Engineer: What is the target, and where does the binder sit?

Analyst: It is KhpA, a bacterial RNA-binding protein. The binder, a nanobody, is modelled against a site made of helices, strands and nearby loops.

Engineer: The target sequence is: MRDLLAYLVHSLVDDPQRVQLDCVETLEVSIFYVRANRGDVGRILGKQGQTIEDIRRVMEAVAARLGREVIIDMVDQSKRRSGRRRSPASS

The starting nanobody is: QVQLQESGGGLVQAGGSLRLSCTASGRTSSLALMGWFRQAPGKDREFVAAINVRLGNTDNAGSVKGRFTISRDNAKNTVYLQMNSLKPEDTAVYYCAAGYLVYDFDEEDAAYWGQGTQVTVSS

A model of the two together, with the target as the first chain:
Amino acid sequence: MRDLLAYLVHSLVDDPQRVQLDCVETLEVSIFYVRANRGDVGRILGKQGQTIEDIRRVMEAVAARLGREVIIDMVDQSKRRSGRRRSPASS
Amino acid sequence: QVQLQESGGGLVQAGGSLRLSCTASGRTSSLALMGWFRQAPGKDREFVAAINVRLGNTDNAGSVKGRFTISRDNAKNTVYLQMNSLKPEDTAVYYCAAGYLVYDFDEEDAAYWGQGTQVTVSS
Repeated sequence: MRDLLAYLVHSLVDDPQRVQLDCVETLEVSIFYVRANRGDVGRILGKQGQTIEDIRRVMEAVAARLGREVIIDMVDQSKRRSGRRRSPASS
Repeated sequence: QVQLQESGGGLVQAGGSLRLSCTASGRTSSLALMGWFRQAPGKDREFVAAINVRLGNTDNAGSVKGRFTISRDNAKNTVYLQMNSLKPEDTAVYYCAAGYLVYDFDEEDAAYWGQGTQVTVSS
């Protein structure tokens, strides 16, 4: 699942080498955090989140064939400097 | 498009409690966070609480920690803000917000906003 997600994400961004994919695995769920700078986050999300929703649907179909759930969350790495005074949502 | 509708605001005495609700409708499947901001008269809008709608993890602003609890009913696409031990300084318009990112739920990352609901805490 990681390699497929990486392939899909890298095809959408200007700077694939700066994209970070972190995975937390349990017995039943794979949780992927896709970390990119502001410009590339927008490319992965697409208009009104349509692109990330399409990626999620593909990854969910693959996970289901493996008997697993998958969760994919997006992180904007670049805004951490500007948003430090505000409380972040944890996940 | 996503629409957010708040409810549950009102007037309450200090020390009292309120529960705010926010229902999301429309194309909600791509959302990652829902949460609350508030704006007191003459002040900037500030973060209150957020919940990851997929994982259920929560985060609260320091000023409301231990007093406010955010929760979600997935079946209803609704988030709740339980506000206990209310203080006059909690008086504000409370806005529901939703976005696509999970960290640093800044005002600029909110893609959708509700109309706001007034909470007034009398001393």

Analyst: Numbering is sequential along each chain, not by an antibody scheme. All structures and effects on binding here are a prediction model's estimates, not measurements.

Engineer: What is the expected effect of mutating the binder's CDR1 serine 30 to arginine?

Analyst: It is expected to diminish binding sharply. Ser30 rests against the target's Gly49 and makes a backbone hydrogen bond to its Arg56. Arginine yields no reliable pose, perhaps because a long, positive side chain is unwelcome near Arg56.

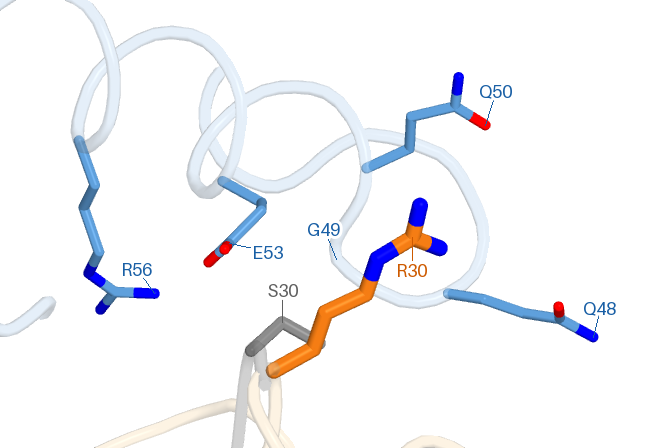
Serine 30 to arginine near the target's Gly49 and Arg56, with the old side chain gray, the new one orange and target residues blue. Throughout, dashed lines are the polar contacts of just the one model drawn; the text follows the consensus of the predictions, so the two can differ.

Engineer: Does tyrosine 100 to phenylalanine, in CDR3, improve affinity?

Analyst: No, predicted affinity is steady. Both rings lie against the target's Leu45, Gln48 and Gly49. The hydrogen bond to the Gln48 backbone goes, the pose moves, and the binder's Arg27 nears the target's Arg57. The hydroxyl seems dispensable, but tyrosine stays.

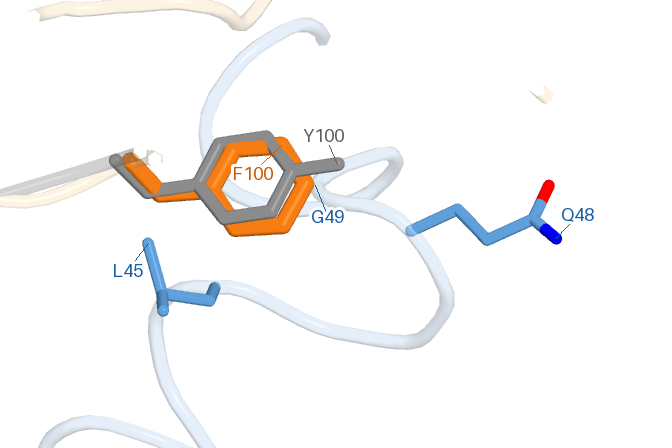
Tyrosine 100 to phenylalanine, with the target's Leu45, Gln48 and Gly49.

Engineer: Should serine 29 to glutamine, in CDR1, be carried forward?

Analyst: It is optional, since predicted binding is about the same. Serine hydrogen-bonds to the target's Glu53, while glutamine leans against it in a shifted pose. Ser29 stays.

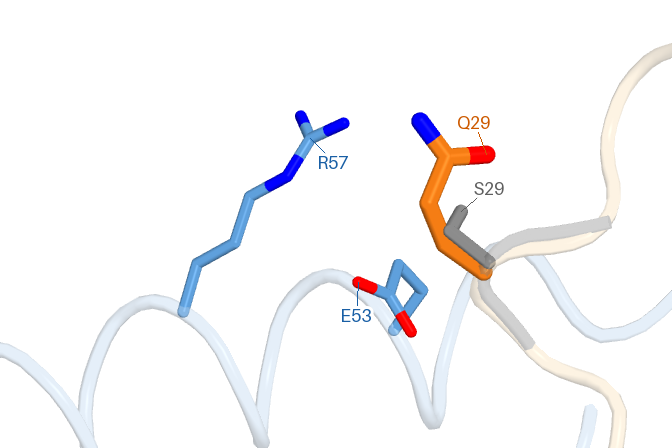
Serine 29 to glutamine, with the target's Glu53 and Arg57.

Engineer: What should tyrosine 103 to phenylalanine, in CDR3, do to binding?

Analyst: It is expected to enhance binding, and this becomes the current lead. Tyrosine packs against the target's Val75, while phenylalanine also reaches the target's Tyr33. Dropping the hydroxyl probably lets the ring settle onto this hydrophobic patch of the strands.

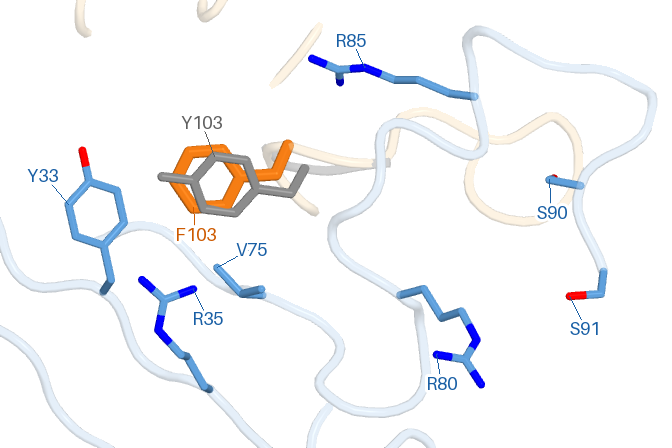
Tyrosine 103 to phenylalanine, with the target's Tyr33 and Val75.

Engineer: Is affinity any higher with aspartate 109 to serine, in CDR3?

Analyst: No, predicted affinity drops below the current lead's. Asp109 forms a salt bridge with the target's Lys79, whereas serine holds no lasting contact. That attraction apparently outweighs having the target's negative Asp76 nearby.

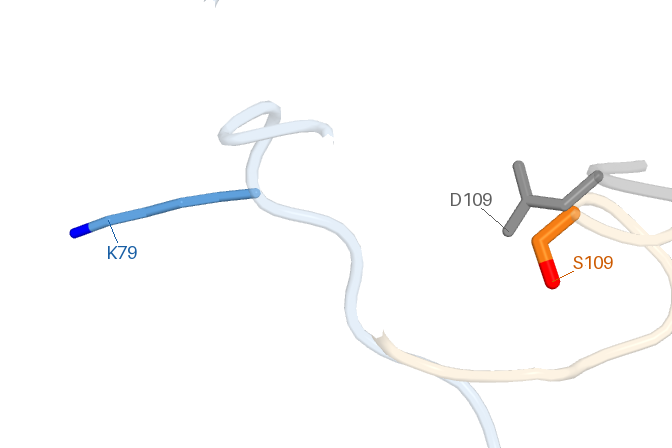
Aspartate 109 to serine, with the target's Lys79.

Engineer: Is serine 30 to lysine worth adopting?

Analyst: No, it is predicted to undermine binding badly. As with arginine, no dependable pose replaces serine's fit against the target's Gly49 and Arg56. Length, positive charge or both could be responsible.

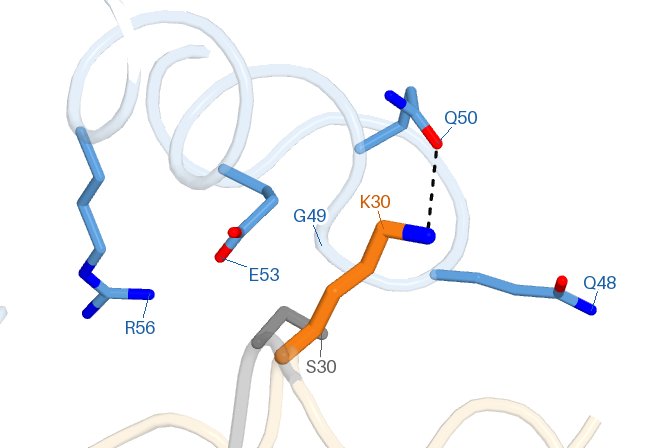
Serine 30 to lysine, with the target's Gly49, Glu53 and Arg56.

Engineer: What is expected from leucine 101 to tryptophan, in CDR3?

Analyst: Much weaker predicted binding. Leucine nestles against the target's Val41 and Met74, between helix and strand. Tryptophan gives no trustworthy pose, which suggests its double ring is too bulky there.

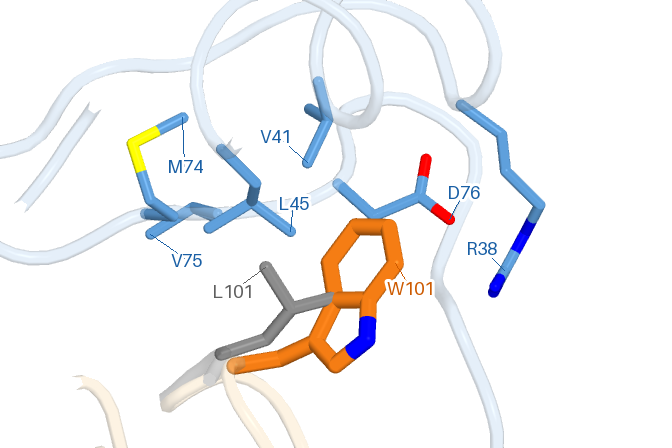
Leucine 101 to tryptophan, with the target's Val41, Leu45 and Met74.

Engineer: Does leucine 101 to tyrosine raise affinity?

Analyst: No, predicted affinity falls steeply. Tyrosine keeps the contacts with the target's Val41 and Met74 and adds Leu45 and Asp76, so lost contacts don't explain it. A rigid ring with a polar tip may suit this greasy spot poorly.

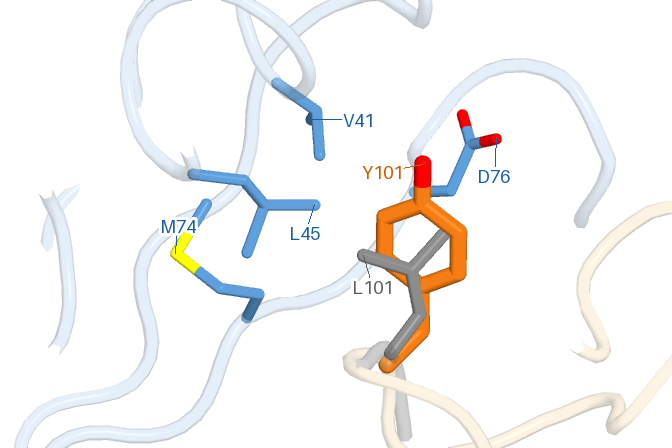
Leucine 101 to tyrosine, with the target's Val41, Leu45, Met74 and Asp76.

Engineer: Should serine 29 to threonine go in?

Analyst: It could, but modelled binding is essentially unaffected, so serine remains. Threonine only grazes the target's Glu53. Neither replacement keeps serine's hydrogen bond, which therefore seems to contribute little.

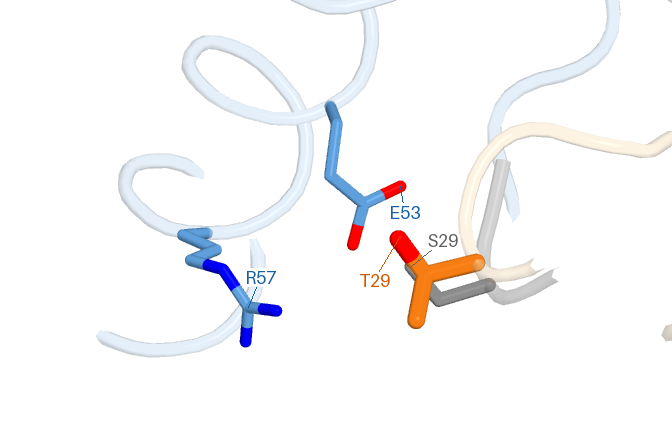
Serine 29 to threonine, with the target's Glu53 and Arg57.

Engineer: What about arginine 54 to tyrosine, in CDR2, together with phenylalanine 103 to aspartate?

Analyst: The pair is expected to diminish binding greatly. Tyr54 still lies against the target's Ile71 and Arg56, and replaces repulsion from Arg56 with a hydrogen bond, but forfeits a salt bridge to Asp73. Asp103 leaves the target's Tyr33 and only brushes Val75 and Asp76.

Elsewhere, the binder's Leu101 loses the target's Val41, while its Arg27 gains a salt bridge to Glu53. A charge on the hydrophobic patch is a plausible cause, but this round cannot separate the mutations.

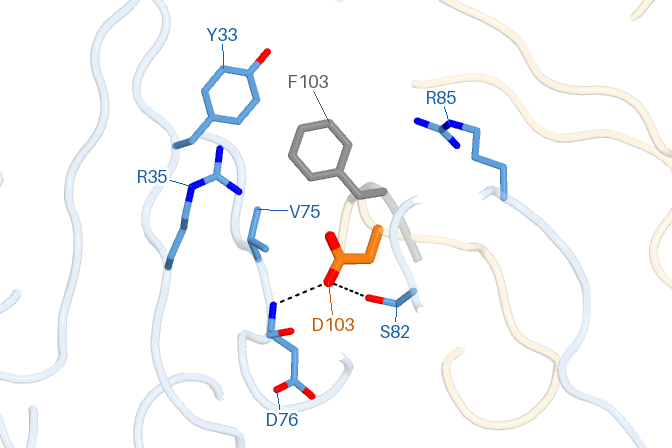
Phenylalanine 103 to aspartate, with the target's Tyr33, Val75 and Asp76.

Engineer: Does affinity improve with serine 30 to valine plus asparagine 57 to isoleucine, in CDR2?

Analyst: Yes, predicted affinity improves, and both join the current lead. Val30 trades serine's contacts with the target's Gly49 and Arg56 for packing against Glu53. Ile57 lightly touches the target's Tyr33, where asparagine had no stable partner.

The binder's Arg27 also gains a salt bridge to the target's Glu53, and its Leu101 reaches Leu45. The nanobody may be seated more snugly, though neither mutation can take the credit alone.

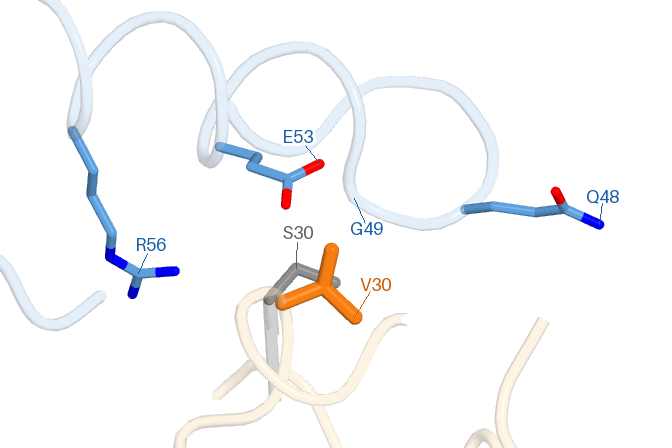
Serine 30 to valine, with the target's Gly49, Glu53 and Arg56.

Engineer: Should valine 30 to glycine be taken up, along with valine 53 to threonine in CDR2?

Analyst: No, they are predicted to weaken binding severely. Gly30 scarcely meets the target's Glu53 and Arg56, and the binder's position 53 has no steady contact either way. The pose moves, bringing the binder's Glu108 onto the target's Lys79 and pulling its Leu101 off Val41 and Leu45. Glycine might loosen CDR1, or threonine might unsettle CDR2.

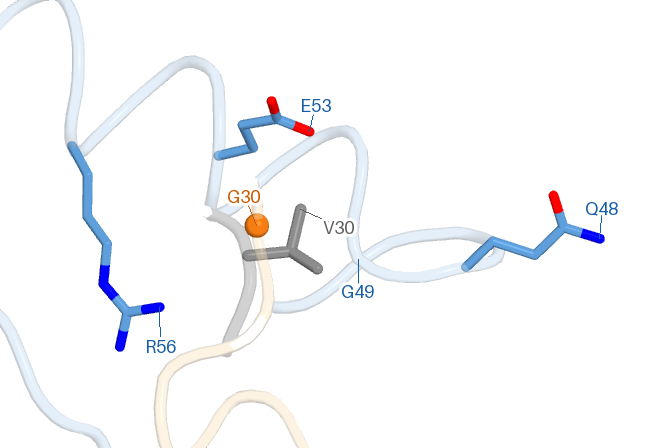
Valine 30 to glycine, with the target's Glu53 and Arg56.

Engineer: What is the expected effect of valine 30 to alanine with isoleucine 57 to asparagine?

Analyst: They are expected to diminish binding. Ala30 gives up packing on the target's Glu53 and returns to serine's contacts with Gly49 and Arg56. Asn57 leaves the target's Tyr33 and merely skims Pro88 and Ala89. This largely reverses the earlier pair, again without showing which position matters.

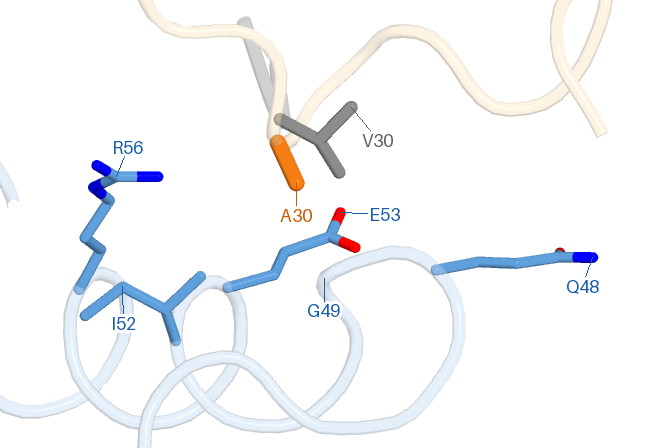
Valine 30 to alanine, with the target's Gly49, Glu53 and Arg56.

Engineer: Does leucine 101 to serine help affinity?

Analyst: No, predicted affinity drops sharply. Leucine spans the target's Val41, Leu45 and Met74, while serine hardly reaches Met74 and the pose shifts. Given the tryptophan and tyrosine results, this spot seems to need a medium-sized aliphatic side chain.

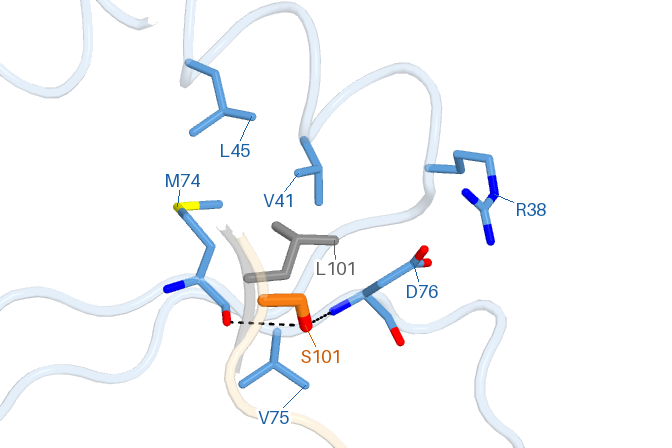
Leucine 101 to serine, with the target's Val41, Leu45 and Met74.

Engineer: Should aspartate 106 to arginine, in CDR3, be included?

Analyst: It is optional, as predicted binding hardly changes, and aspartate stays. The salt bridge to the target's Lys79 is lost, and arginine lies against that lysine, near the equally positive Arg38. The contacts don't explain this tolerance, though the binder's Asp109 may suffice as Lys79's partner.

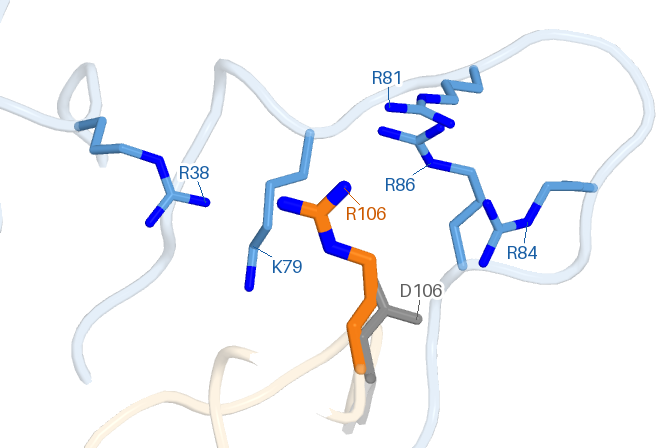
Aspartate 106 to arginine, with the target's Arg38 and Lys79.

Engineer: How should valine 102 to glutamine, in CDR3, affect binding?

Analyst: It is expected to diminish binding greatly. Val102 rests on the target's Asp73 and pairs backbone to backbone with Met74. Glutamine loses that pairing, instead contacting Ile71 and making a backbone hydrogen bond to Asp73.

In the altered pose, the binder's Asn52 loses the target's Asp73, and its Arg54 leaves Arg56 for Glu60 and Glu69. Valine favors an extended backbone, so it probably helps hold CDR3 in register with the target's strand.

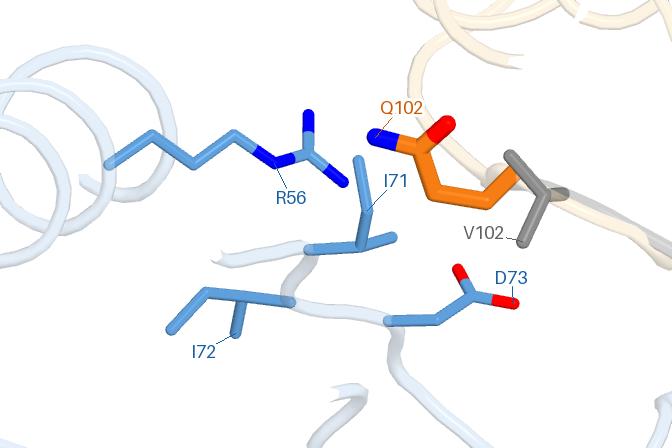
Valine 102 to glutamine, with the old binder laid onto the new pose beside the target's Ile71 and Asp73.

Engineer: Does aspartate 59 to leucine, in CDR2, improve affinity?

Analyst: No, predicted affinity holds steady. Neither side chain keeps contact with the target, which probably explains the indifference. Asp59 stays.

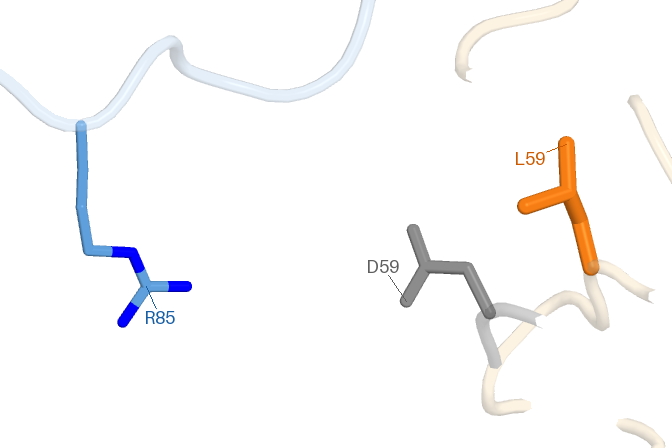
Aspartate 59 to leucine, with the target's Arg85.

Engineer: Should arginine 27 to tyrosine, in CDR1, go forward?

Analyst: It is optional, with predicted binding about level, so arginine stays. Arg27 lies against the target's Gln50 and forms a salt bridge with Glu53. Tyrosine instead hydrogen-bonds to the target's Arg57, apparently an even exchange.

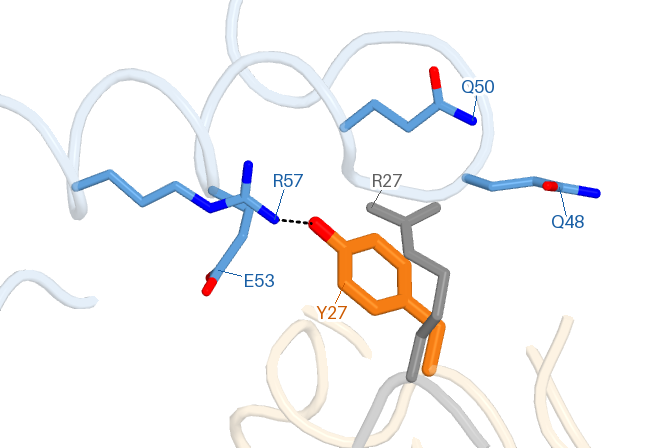
Arginine 27 to tyrosine, with the target's Gln50, Glu53 and Arg57.

Engineer: What is the expected effect of asparagine 52 to serine, in CDR2?

Analyst: It is expected to enhance binding, and it enters the current lead. Asparagine hydrogen-bonds to the target's Asp73, while serine has no persistent contact, so the contacts don't account for the gain. A smaller side chain might let its neighbors settle better.

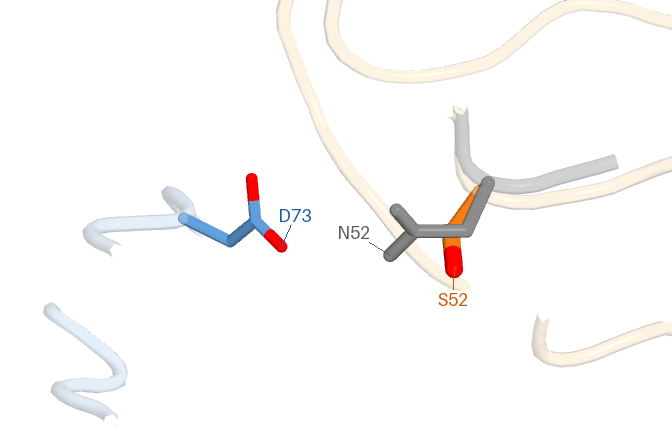
Asparagine 52 to serine, with the target's Asp73.

Engineer: Which design comes out best overall?

Analyst: The one carrying serine 30 to valine, asparagine 52 to serine, asparagine 57 to isoleucine and tyrosine 103 to phenylalanine. It is predicted to bind far better than the start, with a confidently modelled interface.

Its sequence is: QVQLQESGGGLVQAGGSLRLSCTASGRTSVLALMGWFRQAPGKDREFVAAISVRLGITDNAGSVKGRFTISRDNAKNTVYLQMNSLKPEDTAVYYCAAGYLVFDFDEEDAAYWGQGTQVTVSS

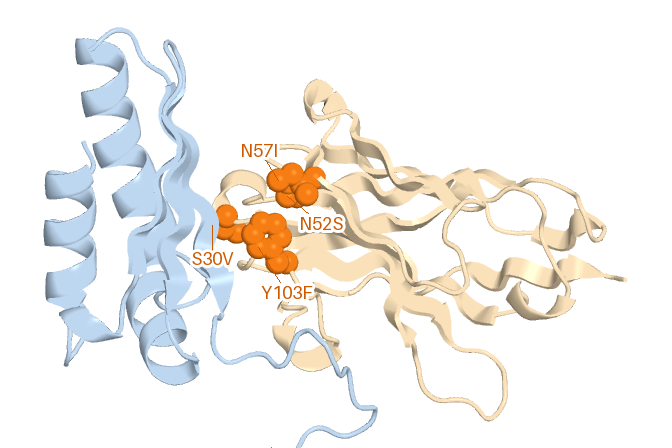
The final complex, with the target pale blue, the binder pale orange and side chains that differ from the start as orange spheres.

Engineer: So what does this target want from a binder?

Analyst: The predictions favor a closely fitted hydrophobic CDR3. That means leucine at 101 against the target's Val41, Leu45 and Met74, valine at 102 pairing with the Met74 backbone, and phenylalanine at 103 on Tyr33 and Val75. Either tyrosine or phenylalanine serves at 100, and aspartate at 109 is favored opposite the target's Lys79.

Outside CDR3, they favor valine at 30 together with isoleucine at 57, and serine at 52. The binder's positions 27, 29, 59 and 106 tolerate the replacements tried.

They disfavor long, positive side chains at 30, aromatics or serine at 101, and glutamine at 102. Glycine at 30 and aspartate at 103 also look risky, though each appears only alongside another mutation.